User: What surface does this antibody Fv cover on its target, an Amphi-Trp domain-containing protein from Halogranum?

Target: MSKVTTLGELDVFDHVRVLLTDDTEIEGRATAIDYVPDERLRLELRPRHSGVRYELSAEHGGSRWSPVRVRRCDTEADAVEWESLGNVGGVSVRPDTSASV

Starting Fv: VH: EVQLQESGPSLVKPSQTLSLTCSVTGDSNTYSIWSWIRKFPGNKLEYMGYIEDDGDTEYHPSLKSRISITRDTSKNQYYLQLNSVTTEDTATYYCARLTNMYWGQGTSVTVSS VL: DIVLTQSPATLSVTPGDSVSLSCRASQSVFKKLHWYQQKSHESPRLLIKYADKLESGIPSRFSGSGSGTDFTLSINSVETEDFGMYFCQQARNELLTFGGGTKLEIK

Co-folded model of the target and the binder:
Amino acid sequence: MSKVTTLGELDVFDHVRVLLTDDTEIEGRATAIDYVPDERLRLELRPRHSGVRYELSAEHGGSRWSPVRVRRCDTEADAVEWESLGNVGGVSVRPDTSASV
Amino acid sequence: EVQLQESGPSLVKPSQTLSLTCSVTGDSNTYSIWSWIRKFPGNKLEYMGYIEDDGDTEYHPSLKSRISITRDTSKNQYYLQLNSVTTEDTATYYCARLTNMYWGQGTSVTVSS
Amino acid sequence: DIVLTQSPATLSVTPGDSVSLSCRASQSVFKKLHWYQQKSHESPRLLIKYADKLESGIPSRFSGSGSGTDFTLSINSVETEDFGMYFCQQARNELLTFGGGTKLEIK
């Protein structure tokens, strides 16, 4: 399953760990998911106990997906500015945490 | 089996603080997200906000100025405080586990003079 | 906020009838839409996730369809235990919203 499909098919509140191509690791809970297969992906992640948000985005350029780009925003700053962090290299999704009872 | 039970007063006067408790039994210690959702007369449902097992919270923007969701992990309890209530806060209040959308039984609250 | 509009508000049917309930979203929620049943004096019960995935333990007479802004819950051959309220709920983002409900009633 591609990185884009894995990210686009997340549920709100799923936790995901993302390894960037420079080996930086980010993680967070999915808070918004805008996924149209073969067209676009936009995903927001919110790390725990953090004043930052991550945006992961990609577009389908007719034959293949672009790399998934990562930006960071400091939500505690007076001005909202997005900083590019590079591209996603790997994705790991935590298992469903629901108790089966 | 995880079970959720709401408790608190059934009648609250306008301008007071509504305080409700969600008691959790049968918890598997799986990381969870706990929420309060209310159903108004006329069956309209409103999501109010949540608290995660690590204490992180988010609130519906319309309630952010007067809502607080807290927890006591030693008691497996989660709490709702809604300040400055009016008659429009009359509703059935549910706690819910958002990770599997499992709901408690609900508790009816009337706000009246 | 993503507004969900359900229609009809009330649907009166005889057991054995087949029915469809509509949910329309004010903006696309893709396939991130769930359906619940709530009977009198009970908590809501999840029926269908992601527009068309039937939850375990839910009878196969229930089905869902749609994507984007227009969604349908179908009940093939309504049974007496099916009467009650039906709600849709979007899960595109964490600011969860619900439809106003459709009451399914006898006759």

Expert: It covers several strands, nearby loops and a bit of helix. Phe13 offers an aromatic ring, Arg29, Arg46 and Arg48 positive charge, and Asp11 and Asp34 negative charge. All structures and binding outcomes here are computed, not measured. Numbering is sequential along each chain; antibody residues are marked heavy or light, and the rest are the target's.

User: What does heavy asparagine 100 to proline do?

Expert: The asparagine, in CDR-H3, has no steady target contact. The mutant is predicted to bind more weakly than the starting template. No reliable pose emerges; proline may distort the loop.

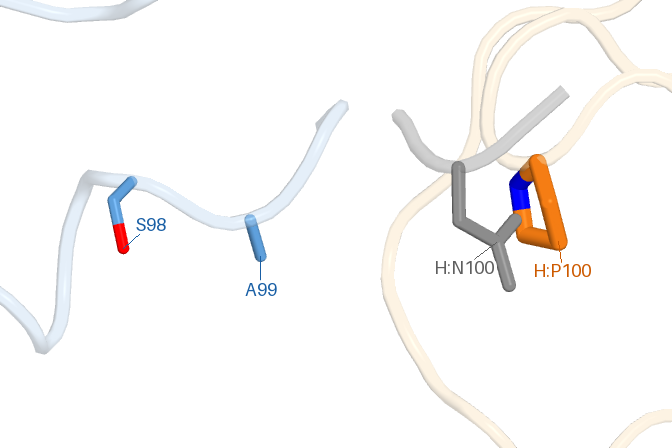
Heavy asparagine 100 to proline near Ser98 and Ala99, with the old side chain gray, the new orange and target residues blue. In every panel, a dashed line is a polar contact in that particular model; the text follows the consensus of the predictions, so the two can differ.

User: And heavy glutamate 52 to tyrosine with heavy glutamate 58 to glutamine?

Expert: These CDR-H2 glutamates form salt bridges with Arg29 and Arg46, respectively. The pair is inferior by the score. Its pose is uncertain; losing charge opposite arginines probably hurts, though neither mutation is isolated.

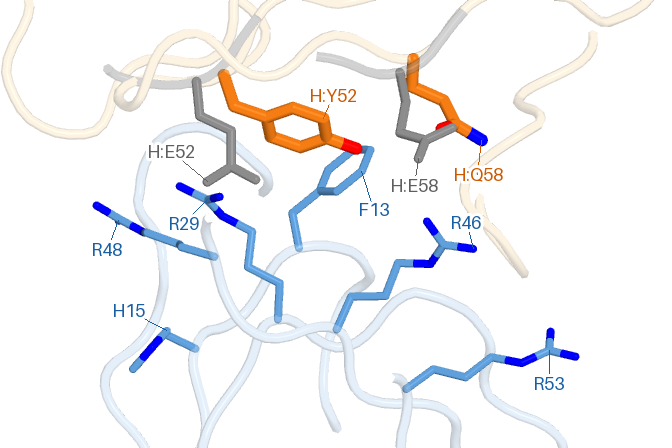
Heavy glutamate 52 to tyrosine and glutamate 58 to glutamine near Arg29 and Arg46.

User: Heavy tyrosine 31 to glutamate?

Expert: This CDR-H1 tyrosine lies against Arg48 and hydrogen-bonds to it. The mutant is predicted to bind more tightly and becomes the template. Glutamate forms a salt bridge with Arg94 and a backbone hydrogen bond to Arg29, while heavy Asp53 pairs with Arg48 and heavy Arg97 bonds to Ser98. Another acid seems to suit this basic patch.

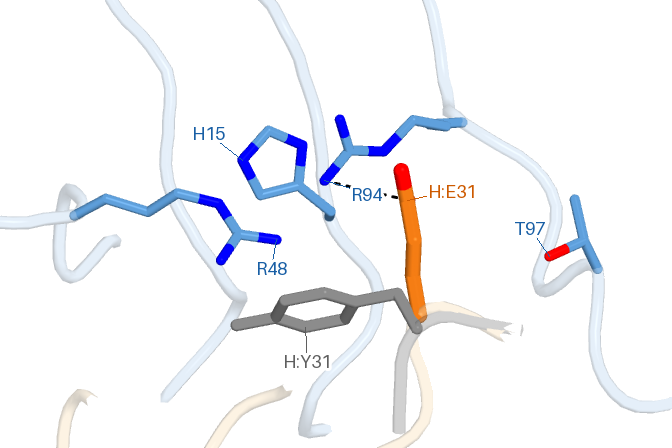
Heavy tyrosine 31 to glutamate near Arg48 and Arg94.

User: How about light leucine 96 to methionine?

Expert: The leucine, in CDR-L3, rests against Phe13. Predicted binding is far weaker. There is no dependable pose, but methionine is also hydrophobic, so leucine's branched shape may matter.

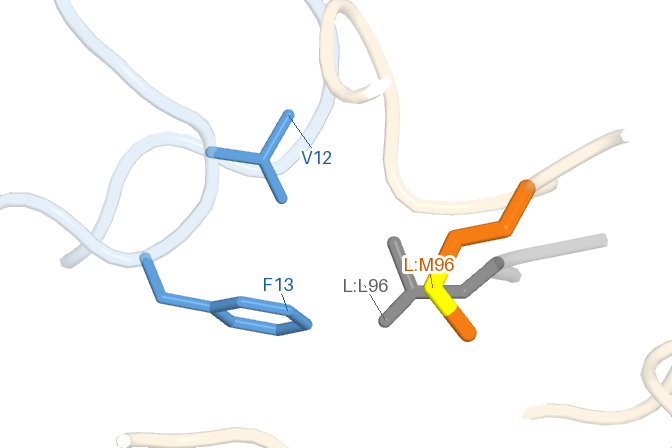
Light leucine 96 to methionine beside Val12 and Phe13.

User: Heavy tyrosine 50 to asparagine?

Expert: This CDR-H2 tyrosine meets Phe13 and hydrogen-bonds to Arg46. By the score, the mutant is far inferior. Asparagine only grazes Arg46, heavy Glu31 loses its packing against Arg94, and heavy Asp56 its bond to His49. The small amide probably cannot span both of tyrosine's partners.

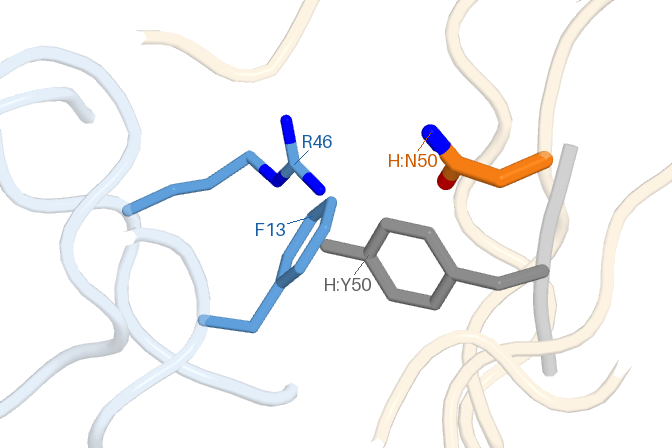
Heavy tyrosine 50 to asparagine with Phe13 and Arg46.

User: What about light leucine 96 to glutamate?

Expert: This again replaces the leucine against Phe13, and the mutant is predicted to bind far more weakly. Its placement is uncertain. Like methionine, glutamate presumably misses leucine's fit, and it also brings charge to a nonpolar contact.

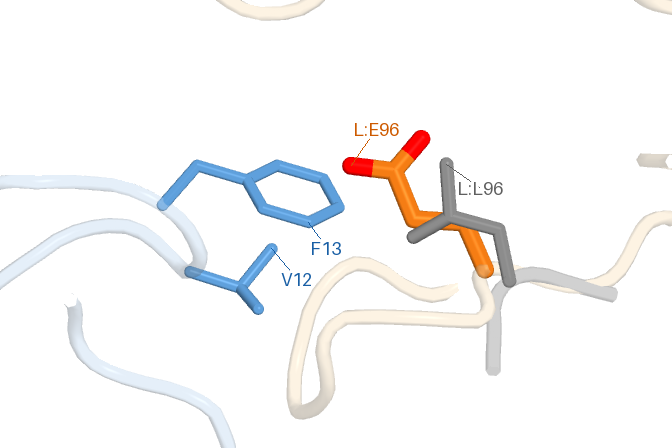
Light leucine 96 to glutamate, laid onto the template's pose, beside Val12 and Phe13.

User: Heavy aspartate 56 to asparagine with heavy threonine 99 to histidine?

Expert: The CDR-H2 aspartate hydrogen-bonds to the His49 backbone; the CDR-H3 threonine just brushes Asp96. Together they give weaker predicted binding. Histidine bonds to Asp14 and leans on Asp96, but asparagine only skims the stretch from Arg46 to Ser50. The lost bond and charge may outweigh the gains.

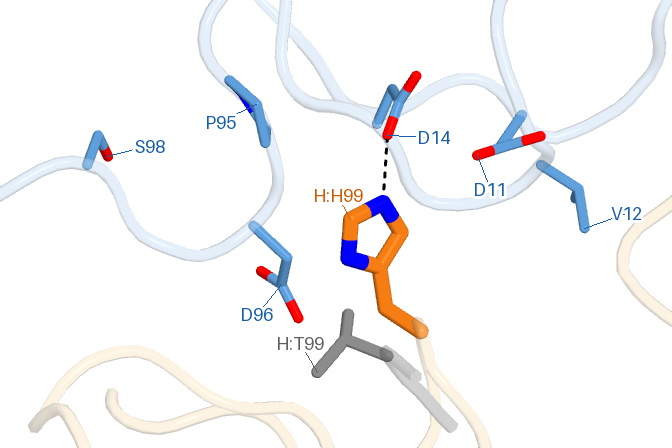
Heavy threonine 99 to histidine near Asp14 and Asp96.

User: Light lysine 32 to arginine?

Expert: This CDR-L1 lysine hydrogen-bonds to the backbone of Gly8 and Leu10 and lies against Ile33. The mutant is superior by the score and is the new template. Arginine keeps those contacts, while heavy Glu31 loses its Arg29 bond and light Lys49 a bridge to Asp11. The contacts don't explain the gain, though arginine's broad tip may suit backbone carbonyls.

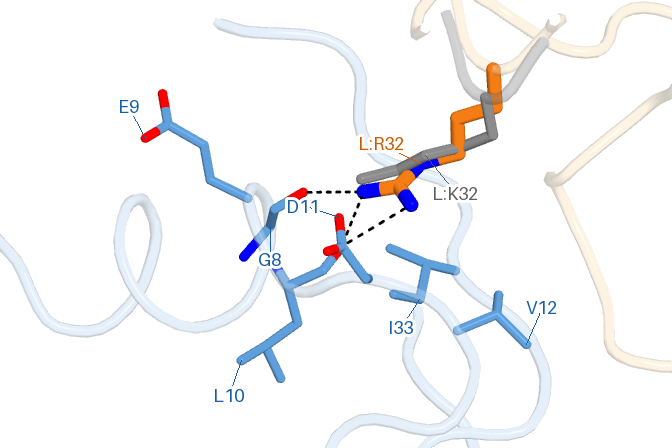
Light lysine 32 to arginine with Gly8, Leu10 and Ile33.

User: Heavy glutamate 52 to methionine with heavy threonine 99 to tyrosine?

Expert: The glutamate now pairs with Arg29 and Arg46; the threonine has no stable contact. This mutant is predicted to bind much more weakly. Methionine touches Arg29 without any salt bridge, tyrosine hardly reaches Asp11 and Asp14, and light Glu94 loses its Arg46 bridge. Lost charge pairing is a likely cause, though tyrosine may contribute.

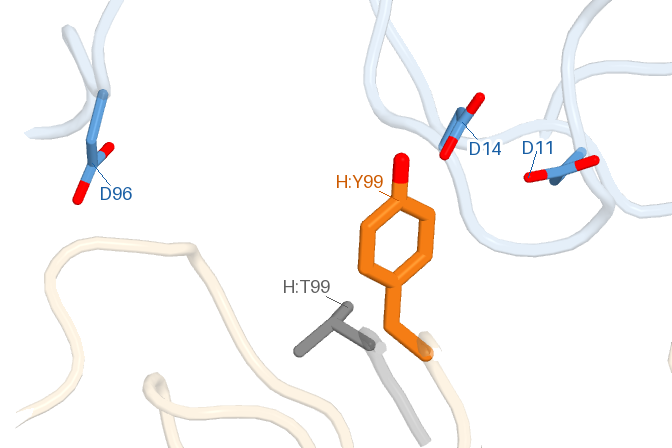
Heavy threonine 99 to tyrosine near Asp11, Asp14 and Asp96.

User: Light aspartate 52 to serine?

Expert: This CDR-L2 aspartate makes no lasting target contact. Predicted binding is about unchanged, so the template stays. Serine is equally uninvolved, which probably explains the tolerance, although heavy Asn29 now touches Thr97.

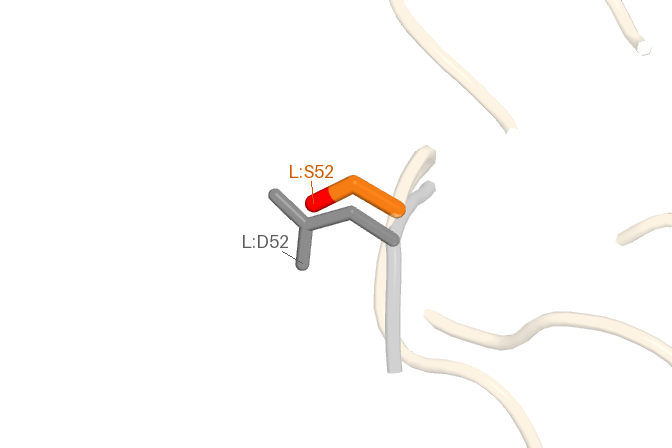
Light aspartate 52 to serine, with no target residue close enough to draw.

User: What of heavy glutamate 52 to aspartate?

Expert: The glutamate lies along Arg29 and bridges to it and Arg46. The mutant is inferior by the score. Aspartate retains only the Arg29 salt bridge, suggesting that reach matters in this template.

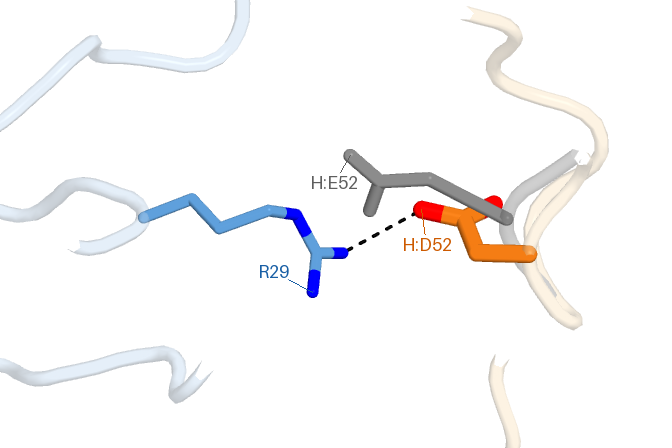
Heavy glutamate 52 to aspartate beside Arg29, with the old binder laid onto the new pose.

User: Heavy aspartate 54 to alanine?

Expert: This CDR-H2 aspartate touches and hydrogen-bonds to His49. The mutant is about level by the score and is not kept. Alanine scarcely meets Arg48 or His49, and heavy Glu52 loses its packing against Arg29, so these contacts appear dispensable.

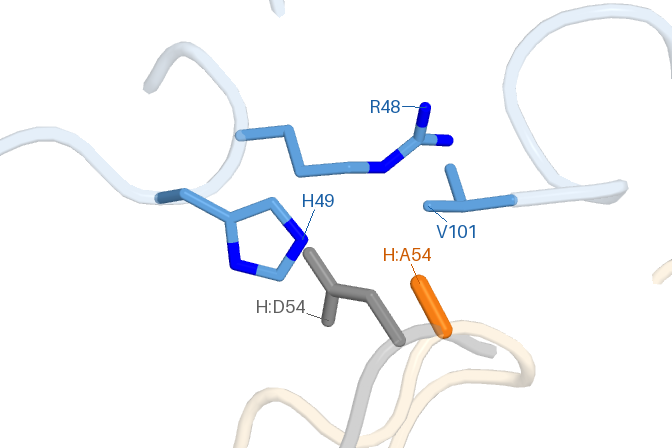
Heavy aspartate 54 to alanine near Arg48 and His49.

User: Light valine 29 to isoleucine with light asparagine 93 to aspartate?

Expert: The CDR-L1 valine has no steady contact; the CDR-L3 asparagine rests on Ala32. Tighter binding is predicted, and both mutations enter the template. Isoleucine stays off the target, aspartate brushes Val12, Thr31 and Ala32, and light Phe30 trades Asp34 for Pro37. That more nonpolar setting may help, but neither mutation can be credited alone.

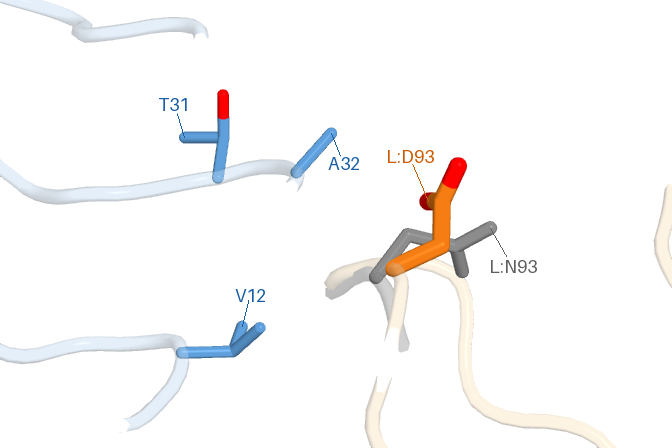
Light asparagine 93 to aspartate near Val12, Thr31 and Ala32.

User: Light leucine 95 to arginine?

Expert: This CDR-L3 leucine does not steadily engage the target. The mutant is predicted to bind about as tightly, and the template stands. Arginine finds no partner either, so the position probably matters little.

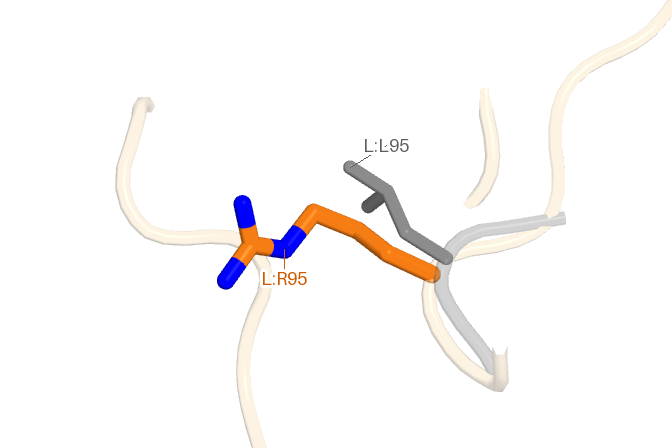
Light leucine 95 to arginine, with no target residue within drawing range.

User: And heavy glutamate 52 to aspartate on this template?

Expert: Here the glutamate lies against Arg29 and bridges to it alone. The two are comparable by the score, so glutamate stays. Aspartate keeps that bridge, though heavy Asp53 loses its bridge to Arg48 and heavy Asp56 a bond to His49. Shortening may cost less with no Arg46 bridge to lose.

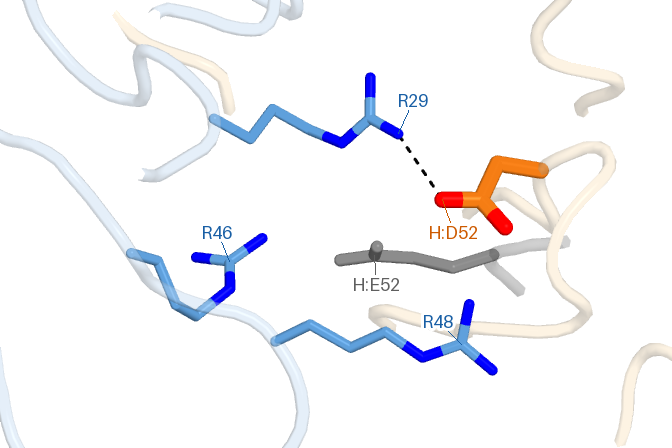
Heavy glutamate 52 to aspartate with Arg29, Arg46 and Arg48.

User: Heavy glycine 26 to glutamate with heavy isoleucine 33 to tyrosine?

Expert: Both are in CDR-H1, where only the isoleucine steadily touches the target, at Phe13. The mutant is predicted to bind more weakly. Glutamate finds no partner, while tyrosine contacts Phe13 and Arg29 and bonds to the Phe13 backbone. Heavy Tyr50 switches from Arg46 to Arg29, light Glu94 gains an Arg29 bridge, and heavy Asp53 loses Arg48. The larger ring may unsettle its neighbours, though losing glycine could also matter.

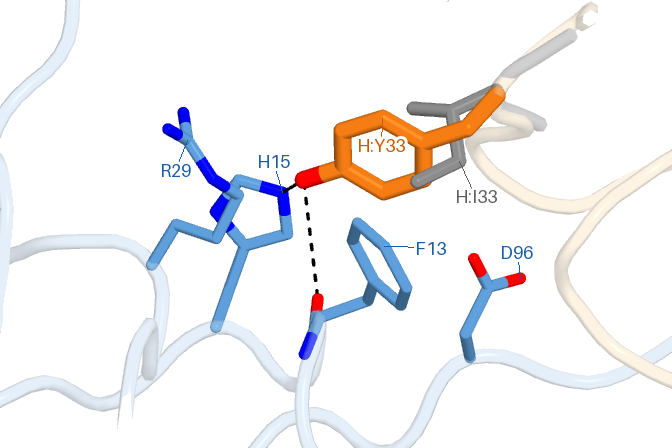
Heavy isoleucine 33 to tyrosine near Phe13 and Arg29.

User: Heavy asparagine 29 to phenylalanine with light arginine 92 to leucine?

Expert: The CDR-H1 asparagine grazes Thr97; the CDR-L3 arginine makes a backbone-to-backbone hydrogen bond with Ile33. The pair is far inferior by the score. Leucine keeps that bond, phenylalanine has no steady contact, and light Phe30 returns from Pro37 to Asp34. Removing positive charge near Asp34 may hurt, but the contacts leave so large a drop unexplained.

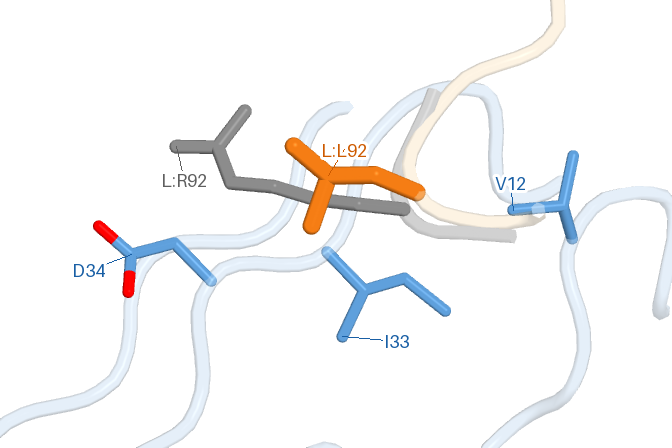
Light arginine 92 to leucine near Ile33 and Asp34.

User: Which design is best overall?

Expert: The one combining heavy tyrosine 31 to glutamate with light lysine 32 to arginine, valine 29 to isoleucine and asparagine 93 to aspartate. It is predicted to bind far more tightly than the start, with a confidently modelled interface.

Final Fv: VH: EVQLQESGPSLVKPSQTLSLTCSVTGDSNTESIWSWIRKFPGNKLEYMGYIEDDGDTEYHPSLKSRISITRDTSKNQYYLQLNSVTTEDTATYYCARLTNMYWGQGTSVTVSS VL: DIVLTQSPATLSVTPGDSVSLSCRASQSIFKRLHWYQQKSHESPRLLIKYADKLESGIPSRFSGSGSGTDFTLSINSVETEDFGMYFCQQARDELLTFGGGTKLEIK

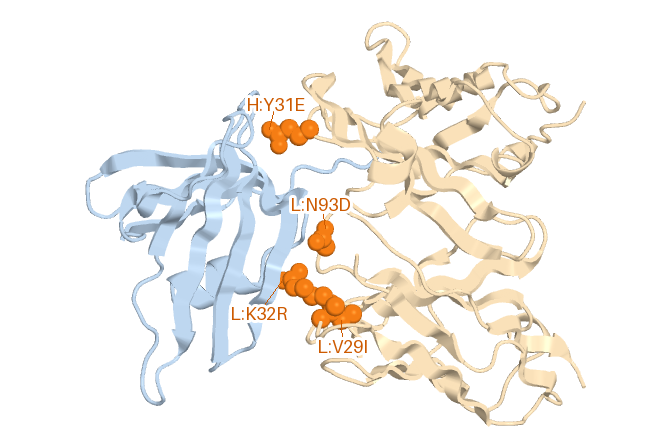
The final complex, target pale blue and binder pale orange, with side chains that differ from the start as orange spheres.

User: So what does this target want from a binder?

Expert: The predictions favor a close hydrophobic fit around Phe13, from light Leu96 and heavy Tyr50, Ile33 and Leu98. They favor acids facing the arginines: heavy Glu31 at Arg94, heavy Glu52 at Arg29, heavy Asp53 at Arg48, and heavy Glu58 and light Glu94 at Arg46. Light Arg32 suits the Gly8 and Leu10 backbone, light Phe30 covers Val36 and Pro37, and light Arg92 and Glu94 pair backbones with the target's strand.

They disfavor replacing light Leu96, shrinking heavy Tyr50 and putting proline at heavy 100. Less certainly, since these mutations come in pairs, avoid neutralizing heavy 52, 56 or 58, enlarging heavy 33 or 99, or removing the charge at light 92.